User: The target is an AraC-type arabinose-binding/dimerisation domain-containing protein from Xanthomonadaceae, and the binder is a nanobody. Both chains are numbered straight through from their first residue.

Target sequence: MKTRLSLLLAALAATTLVPAAAHEPPATSAPAPRLADLAPPADGASERKVTPIGQYGATRVMQLQLKAGTTMPAHAAPERVLVVVLAGRGSFGFGTEQVPLHGRQVLHMAPGEEHSVNAETDLDLLLVRIDEATSD
Starting nanobody: EVQLVESGGGVVQPGGSLRLSCVASRILRDFGSMAWYRQTPGNQRDWLATIGVTGRTYYADSVKGRFTVSRDNAKNTVYLQMNSLRPEDTALYYCRDLWEPYWGQGTLVTVSS

Here is the predicted structure of the unmutated complex.
Amino acid sequence: MKTRLSLLLAALAATTLVPAAAHEPPATSAPAPRLADLAPPADGASERKVTPIGQYGATRVMQLQLKAGTTMPAHAAPERVLVVVLAGRGSFGFGTEQVPLHGRQVLHMAPGEEHSVNAETDLDLLLVRIDEATSD
Amino acid sequence: EVQLVESGGGVVQPGGSLRLSCVASRILRDFGSMAWYRQTPGNQRDWLATIGVTGRTYYADSVKGRFTVSRDNAKNTVYLQMNSLRPEDTALYYCRDLWEPYWGQGTLVTVSS
């Protein structure tokens, strides 16, 4: 007789809803924090570290930390970019022009402007990336 | 972490065409300024083309007019249409999120003269 064991199988199945919640992003994944801490100085293990800070409509903010001696070869981004130098020294190349940078400066790059980057020291940058409508 | 799989490389004669594909493991919309690069042995990777989330494109002078980048966000795929291929286009081709440091294995393009 003892059919009590069959009823327990149904109860165990009801507890499987937890797996869906385990795939949700952490609470800190909110796209537009009012206030955000920047990453601490890099530990020096990576030549390049990118830390997302927030997305504010069409504007994305990220921190880019480059180890001394790192070079990023010429490339173009589709966004307008404001580069805020938080710390260190380096240079941005625009064709044959080299623009030296140090802390407390802001560099502007237009959409599609081909550029390269050289970190002379550990270089700590905040990038404000602005997606603009196409000129068409 | 993002994984990128390039495909569509092969052997082609000068003046020929190839279409490369790049499939990403993440949705491209969120940070998806995608770019194509190529590398020859002993050299750094050279930037070729960029496509933004809204479809805005930019090209290196060496490929402008011959190469076209496009994207299909529903398939998480970026394409590089390469026309009028030259022997100097022989290289290993990579796609990448412009802002992330990840590289795939690449796809080999050989233009035999």

Every structure here is modelled, and every verdict on binding is a prediction drawn from those models, not a measurement. In the first round, Tyr58 in CDR2 of the binder is replaced: Tyr58 to Val. Does the Val58 variant still hold onto the target as well as before?

Expert: Yes, and even better, by the prediction, so Val58 is carried forward. Tyr58 lies against the target's Pro78, Pro111 and Gly112. Val58 keeps Pro78 and Gly112, gives up Pro111 and adds Ala76 and Ala77. The likely reason is size: a compact, greasy side chain suits a patch of small residues. The binder also shifts. Its Arg56 now bonds to the backbone of Pro78 and its Thr54 to Asp131, while its Ser33 loses Pro78 and Glu79.

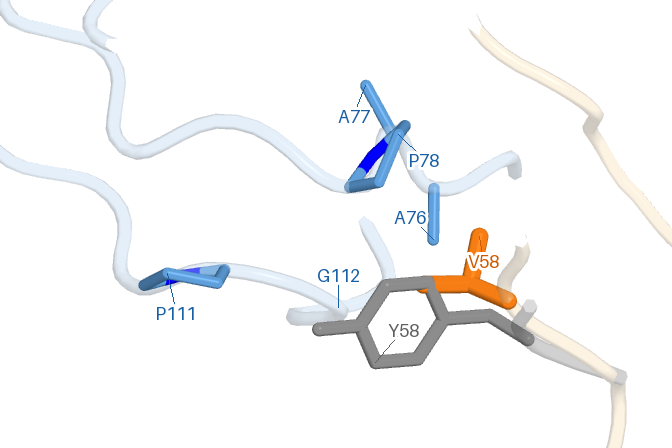
Tyr58 to Val in close-up, with the old side chain gray, the new one orange, and the target's Ala76, Ala77, Pro78, Pro111 and Gly112 in blue. In every panel, a dashed line is a polar contact in that particular model; the description keeps to bonds found in a majority of the models.

User: The next round changes two binder residues at once, Phe31 to Tyr in CDR1 and Trp99 to Lys in CDR3. Could this pair give the binder a tighter hold on the target?

Expert: No, a much looser hold is predicted, and the running best keeps Phe31 and Trp99. In that design Phe31 only grazes the target's Arg60 and Arg129, while Trp99 rests on Val50 and Met62. With both replacements, the model finds no placement it can trust, so there are no new contacts to read. Lysine swaps a broad greasy surface for a positive charge in a region that already holds arginines, which may be the trouble. The two changes came together, though, so neither can be blamed for certain.

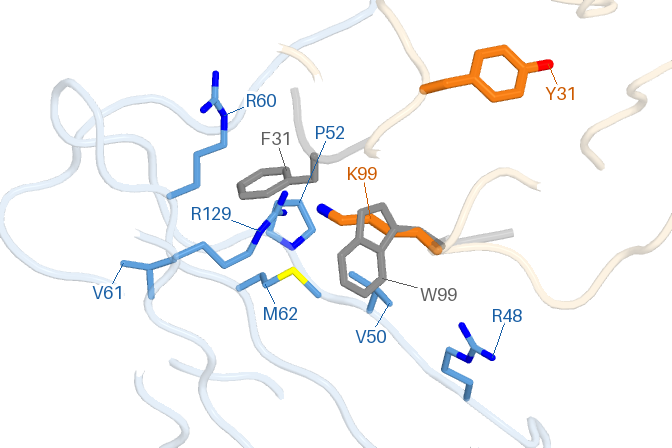
Phe31 to Tyr and Trp99 to Lys, with the variant laid onto the earlier design's pose near the target's Arg48, Val50, Pro52, Arg60, Val61, Met62 and Arg129.

User: Now three replacements arrive together: Thr50 to Ala and Ile51 to Val in CDR2, and Leu98 to His in CDR3. I'm curious whether they leave the target bound more firmly than the running best does.

Expert: Yes, more firmly, according to the prediction, and all three are carried forward. Thr50 had bonded to the backbone of the target's Ala76; Ala50 gives that up and rests on Pro78. Residue 51 matters little to the contacts, with Ile51 making no lasting one and Val51 just brushing Pro78. Leu98 had only skimmed Arg48, whereas His98 bonds to the backbone of Ala76 and lies on Ala77. The binder shifts too: Ser33 regains Pro78 and its hydrogen bond to Glu79, and Arg56 loses a salt bridge with Asp131. The smaller residue 50 may allow a closer fit, but this round can't divide the credit.

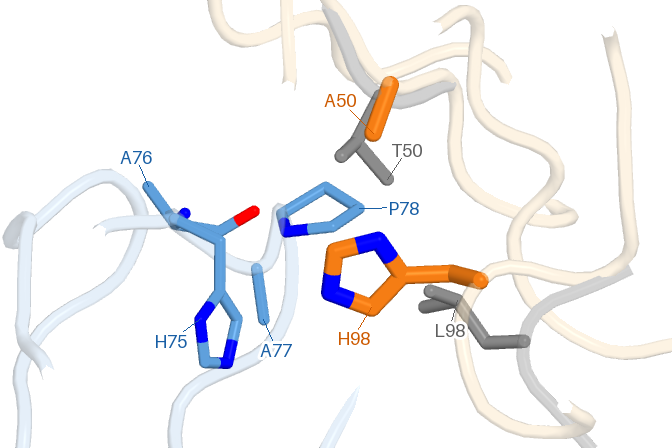
Thr50 to Ala and Leu98 to His, with the old binder laid onto the new pose beside the target's His75, Ala76, Ala77 and Pro78.

User: Next is a single CDR3 replacement, Glu100 to His. Does the His100 variant still hold onto the target as well as before?

Expert: Yes, about as well, the prediction says. That is no gain, so Glu100 stays. Glu100 lies against the target's Val50, and His100 finds no lasting partner. Around it the binder resettles: His98 loses its bond to the backbone of Ala76, Trp99 slips off Ala77 and Val81, and Ser33 gains a hydrogen bond to Arg129. The glutamate's contact is probably worth little, since losing it costs so little overall.

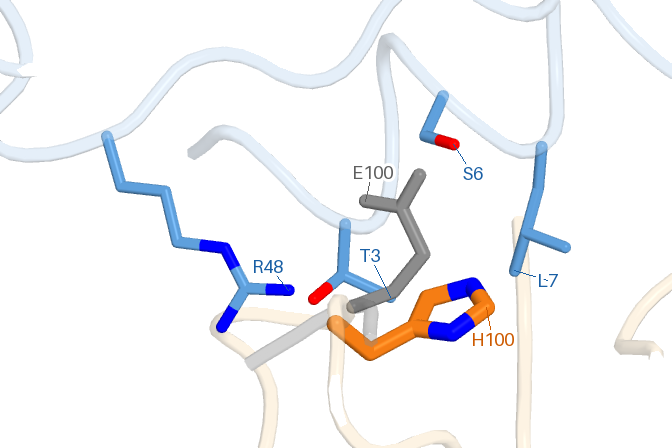
Glu100 to His, with the old binder laid onto the new pose near the target's Thr3, Ser6, Leu7 and Arg48.

User: Back in CDR1, the replacement is Ser33 to Asp. Could it give the binder a tighter hold on the target?

Expert: No, a looser hold is predicted, and Ser33 stays. Ser33 touches the target's Pro78 and hydrogen-bonds to Glu79. Asp33 keeps Pro78 and wins salt bridges with Arg60 and Arg129, which sounds like a bargain. But it also puts a negative charge close to Glu79, where the serine had a bond, and that repulsion may help explain the loss. In the shifted pose, Ala50 and Arg56 also come away from Pro78.

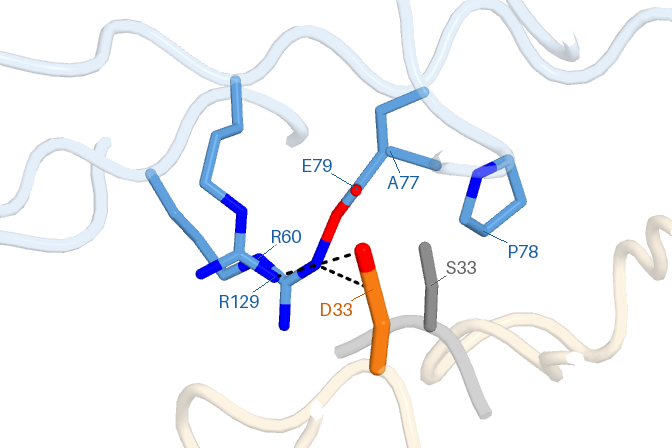
Ser33 to Asp in close-up, with the target's Arg60, Ala77, Pro78, Glu79 and Arg129.

User: This round returns to CDR2, with Ala50 to Tyr. I'd like to know whether it leaves the target bound more firmly than the running best does.

Expert: No, far less firmly, as predicted, so Ala50 remains. Taken alone, the new residue looks busy: Ala50 only rests on the target's Pro78, while Tyr50 covers Pro78 and Glu79 and hydrogen-bonds to Glu79. The cost shows elsewhere. Val58 loses Ala77 and Gly112, and His98 loses the backbone of Ala76. Tyrosine is probably too bulky here, pushing its neighbours out of place.

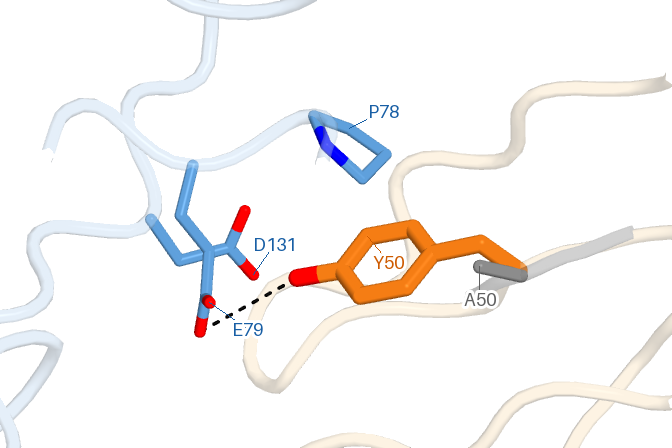
Ala50 to Tyr, with the old binder laid onto the new pose near the target's Pro78, Glu79 and Asp131.

User: Two glycines change together in the following round, Gly32 to Asp in CDR1 and Gly52 to Met in CDR2. Does this variant still hold onto the target as well as before?

Expert: No, it is predicted to hold on less well, and both glycines stay. Each had made only glancing contact, Gly32 with the target's Arg60 and Arg129, Gly52 with Pro78. Asp32 forms salt bridges with both arginines, and Met52 covers Ala77 and Pro78. Yet Ser33 loses Pro78 and Glu79, and Ala50 loses Pro78. The added bulk may displace those neighbours, though the pair can't show which replacement is responsible.

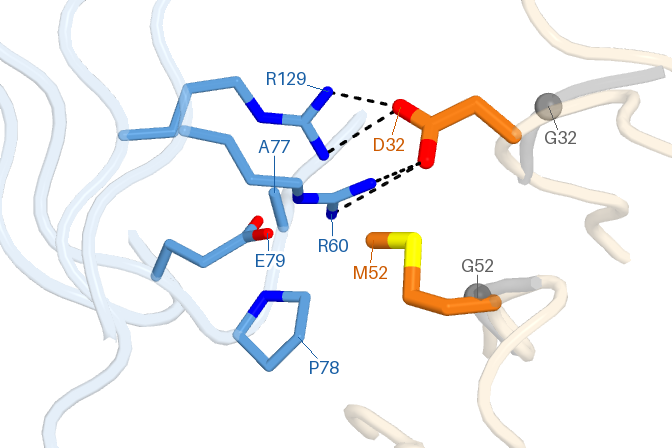
Gly32 to Asp and Gly52 to Met, with the old binder laid onto the new pose near the target's Arg60, Ala77, Pro78, Glu79 and Arg129.

User: Phe31 in CDR1 comes up again, this time alone: Phe31 to His. Could it give the binder a tighter hold on the target?

Expert: No, the prediction is a looser hold, and Phe31 stays. In the running best, Phe31 lies against the target's Pro26. His31 leaves that proline and merely grazes Arg60. Histidine is the more polar ring, so it is probably a poorer match for a greasy partner such as proline.

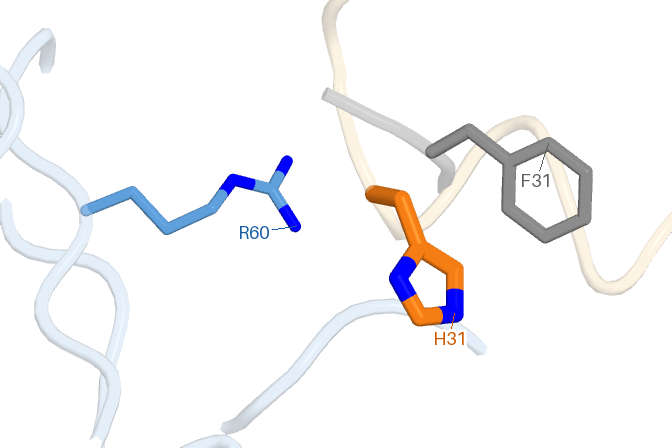
Phe31 to His, with the old binder laid onto the new pose near the target's Arg60.

User: The next replacement is His98 to Leu in CDR3, which restores the starting residue at that position. Does it leave the target bound more firmly than the running best does?

Expert: No, just about as firmly, in the prediction, so His98 stays. His98 bonds to the backbone of the target's Ala76 and lies on Ala77. Leu98 loses the bond but keeps Ala77. That shared greasy contact may be enough here. It also suggests that histidine was not the main source of the gain when it arrived alongside Ala50 and Val51.

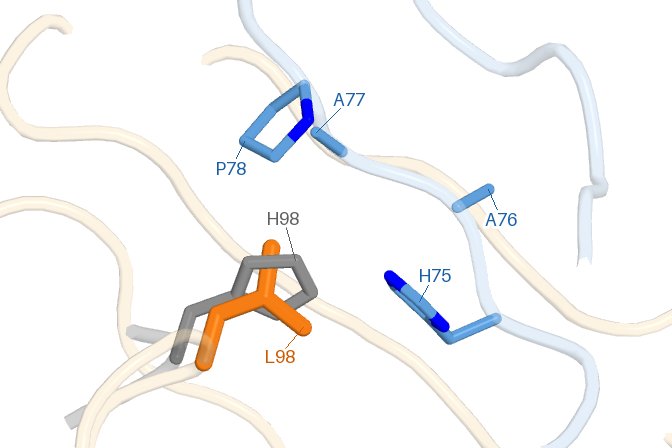
His98 to Leu in close-up, with the target's His75, Ala76, Ala77 and Pro78.

User: In CDR2, the replacement is now Arg56 to Tyr. Does the Tyr56 variant still hold onto the target as well as before?

Expert: No, it holds on far less well, by the prediction, and Arg56 stays. Arg56 bonds to the backbone of the target's Pro78 and lies along Pro78 and Pro111. For Tyr56 the model offers no dependable placement, so its contacts can't be compared. Tyrosine lacks arginine's positive charge and has less to hydrogen-bond with, which may be why it can't stand in.

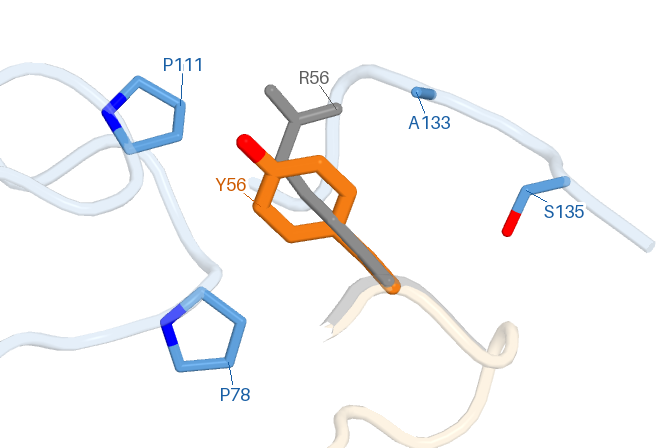
Arg56 to Tyr, with the variant laid onto the earlier design's pose near the target's Pro78, Pro111, Ala133 and Ser135.

User: Trp99 in CDR3 is replaced on its own this time, Trp99 to Leu. Could that give the binder a tighter hold on the target?

Expert: No, the hold is predicted to stay similar, so Trp99 is kept. Trp99 covers the target's Met62, Ala77, Val81, Leu127 and Arg129, and hydrogen-bonds to Glu79. Leu99 keeps only Met62 and Leu127. Some of the loss may be offset nearby, where Ser33 bonds to Arg129 and His98 reaches His75, and its backbone Arg48. Leucine is smaller but still greasy, which probably helps it pass among these residues.

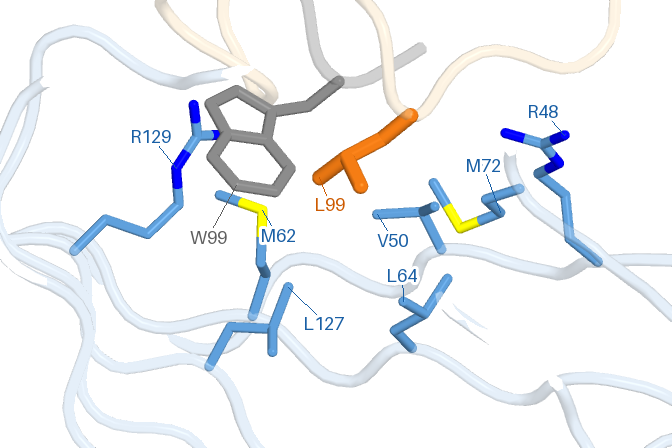
Trp99 to Leu in close-up, with the target's Arg48, Val50, Met62, Leu64, Met72, Leu127 and Arg129.

User: The following round pairs Ser33 to Val in CDR1 with Ala50 to Tyr in CDR2. Is the target left bound more firmly than by the running best?

Expert: No, far less firmly, the prediction says, and neither replacement is kept. Ser33 has its contact with the target's Pro78 and its bond to Glu79, and Ala50 rests on Pro78. The variant has no placement reliable enough to show what replaces them. Tyr50 did just as badly alone, so its bulk could account for the result. What Val33 contributes remains unknown, although valine cannot make the serine's side-chain hydrogen bond.

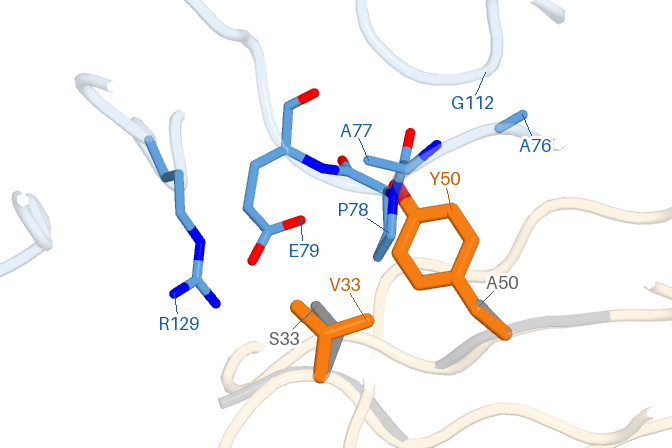
Ser33 to Val and Ala50 to Tyr, with the variant laid onto the earlier design's pose near the target's Ala76, Ala77, Pro78, Glu79, Gly112 and Arg129.

User: Another triple follows: Gly32 to Ala in CDR1, Gly52 to Tyr in CDR2 and Trp99 to Ile in CDR3. Does this variant still hold onto the target as well as before?

Expert: No, much less well, as predicted, and all three original residues stay. The glycines only skim the target, Gly32 at Arg60 and Arg129, Gly52 at Pro78, while Trp99 has its broad contact around Met62 and Leu127. Again the variant can't be placed with confidence, so the contacts don't explain the result. Leu99 alone was tolerated, so loss of the tryptophan ring is not an obvious culprit. A large Tyr52 is one suspect, but nothing isolates it.

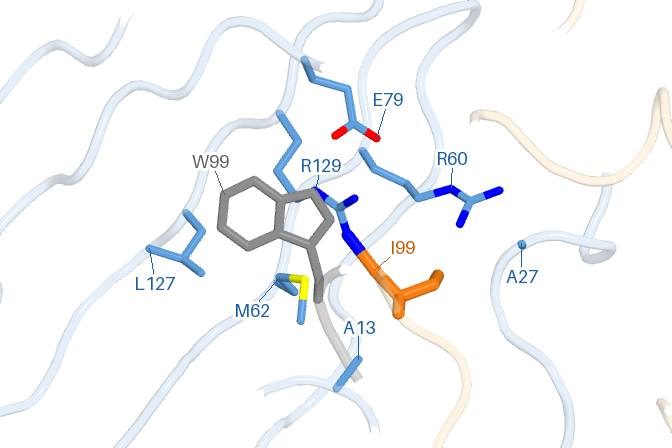
Trp99 to Ile in close-up, with the target's Ala13, Ala27, Arg60, Met62, Glu79, Leu127 and Arg129.

User: Now Val51 to Tyr in CDR2 joins His98 to Asn and Tyr102 to Phe in CDR3. Could these three give the binder a tighter hold on the target?

Expert: No, a looser hold is predicted, and none is carried forward. Tyr51 skims the target's Pro78 just as Val51 did, and residue 102 has no lasting contact before or after. The visible change is at 98: His98 loses Ala76 and Ala77, and Asn98 only brushes Met62 and Arg129. Trp99 also moves, from Ala77, Val81 and Leu127 to Pro52 and Arg60. Asparagine is polar and offers little to greasy Ala77, which may contribute, but three changes came at once.

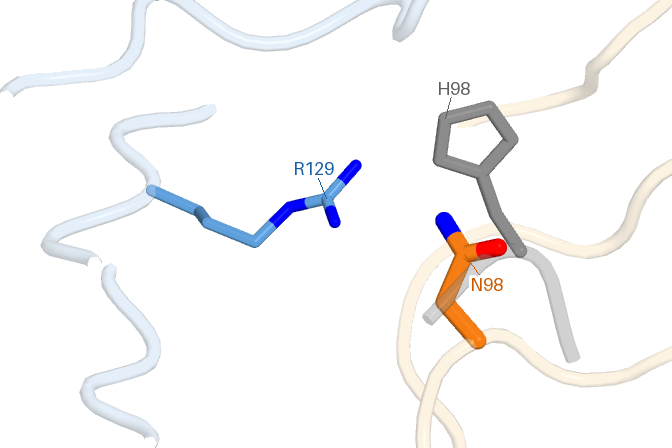
His98 to Asn, with the old binder laid onto the new pose near the target's Arg129.

User: Two neighbours in CDR3 change next, Trp99 to Arg and Glu100 to Lys. Do they leave the target bound more firmly than the running best does?

Expert: No, far less firmly, by the prediction, so Trp99 and Glu100 stay. Trp99's wide contact shrinks to Arg99 lying on the target's Val50. Glu100 had touched Val50, and Lys100 just grazes Arg48. Ala50 also comes off Pro78, and His98 loses the backbone of Ala76. Two added positive charges near Arg48 probably repel it. Losing Glu100 to histidine was harmless, so the missing glutamate alone is an unlikely cause.

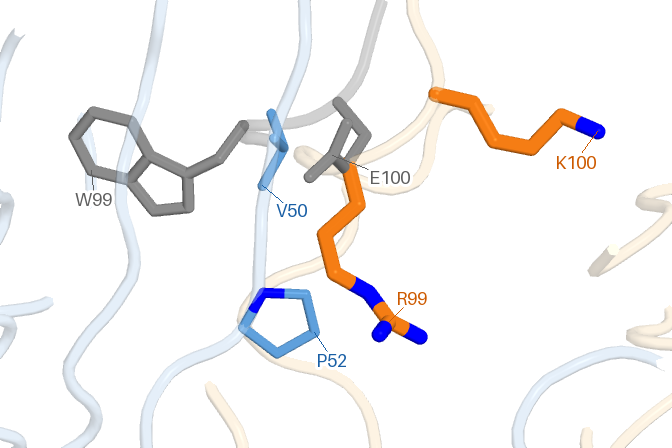
Trp99 to Arg and Glu100 to Lys, with the old binder laid onto the new pose near the target's Val50 and Pro52.

User: CDR3 changes again, with Arg96 to Tyr and Pro101 to Asn together. Does this variant still hold onto the target as well as before?

Expert: Yes, and even better, in the prediction, so Tyr96 and Asn101 are both carried forward. Arg96 had sat close to the target's Arg48, like charge against like. Tyr96 hydrogen-bonds to Arg48 instead, and easing that repulsion is a plausible reason for the gain. Pro101 had rested on Arg48, and Asn101 lies on Val50. The pose shifts as well: Ser33 and His98 both bond to Arg129, and Trp99 reaches Pro52 but leaves Ala77. The pair shares the credit.

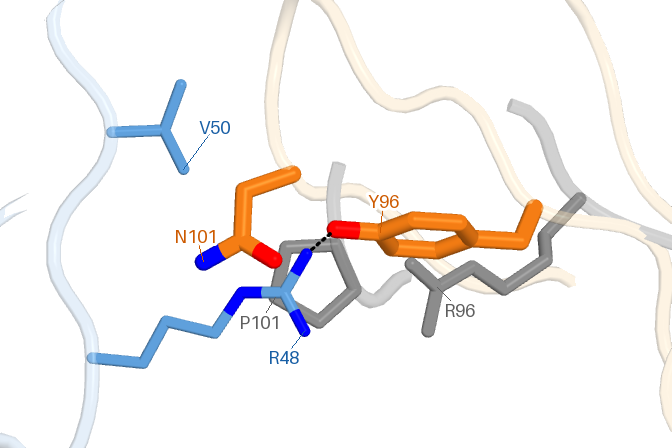
Arg96 to Tyr and Pro101 to Asn in close-up, with the target's Arg48 and Val50.

User: This round combines Val51 to Ile in CDR2 with Trp99 to Tyr in CDR3. Could the pair give the binder a tighter hold on the target?

Expert: No, the hold is predicted to stay about the same, so Val51 and Trp99 remain. Ile51 brushes the target's Pro78 just as Val51 does. Trp99 now covers Pro52, Arg60, Val61 and Met62, and Tyr99 keeps all but Val61. One aromatic ring probably does much the same work as the other here.

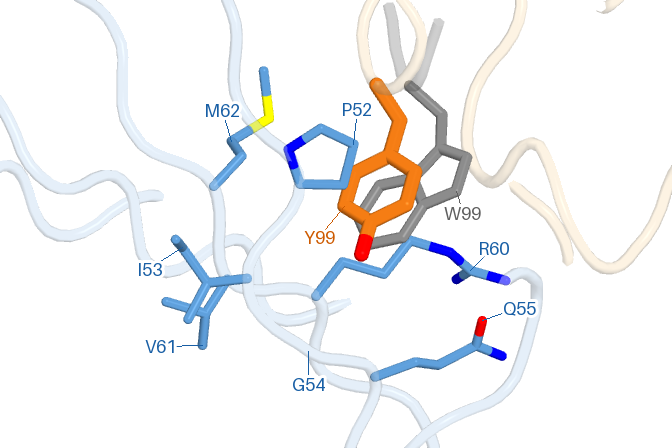
Trp99 to Tyr in close-up, with the target's Pro52, Ile53, Gly54, Gln55, Arg60, Val61 and Met62.

User: Which design stands as the overall best, and what does this target want from a binder?

Expert: The best is the one that gained Tyr96 and Asn101, which also carries Ala50, Val51, Val58 and His98. It is predicted to bind far better than the start, though its modelled interface earns only moderate confidence.

Final design: EVQLVESGGGVVQPGGSLRLSCVASRILRDFGSMAWYRQTPGNQRDWLAAVGVTGRTVYADSVKGRFTVSRDNAKNTVYLQMNSLRPEDTALYYCYDHWENYWGQGTLVTVSS

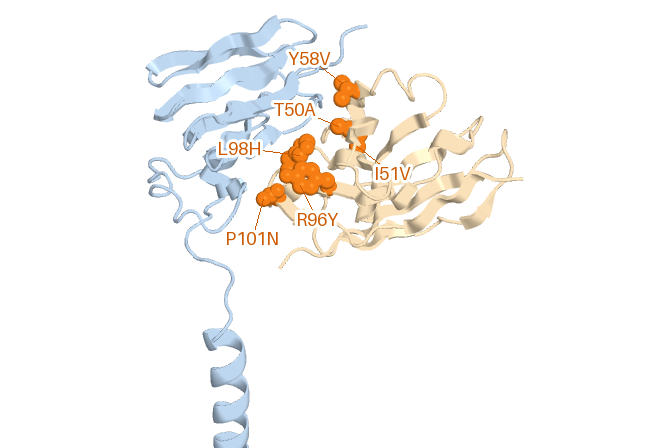
The whole final complex, with the target pale blue, the binder pale orange, and the side chains that differ from the start as orange spheres.

The predictions favor a snug CDR2 against the target's Ala76, Ala77, Pro78 and Gly112. Position 58 does better with small, greasy valine than with tyrosine. Position 50 should stay small, since tyrosine there fails badly even with a new hydrogen bond. Arg56 is worth keeping: in the final model it bonds to the backbones of Pro78 and Glu132, and tyrosine can't replace it.

In CDR1, Ser33 suits its place between Glu79 and Arg129. Aspartate gains salt bridges there but still loses ground, so a new charge pair is no guarantee of a better design. Phe31 is favored over histidine. Gly32 and Gly52 are best left alone for now, although they were only replaced in combinations.

In CDR3, position 99 wants a greasy or aromatic side chain over Pro52, Arg60 and Met62. Leucine and tyrosine roughly match tryptophan, the latter tried alongside Ile51, while lysine and arginine each appear in much weaker pairs. Near Arg48, avoid more positive charge; Tyr96 looks better than arginine, with Asn101 sharing that credit. Positions 98 and 100 are more forgiving, as leucine and histidine respectively change little.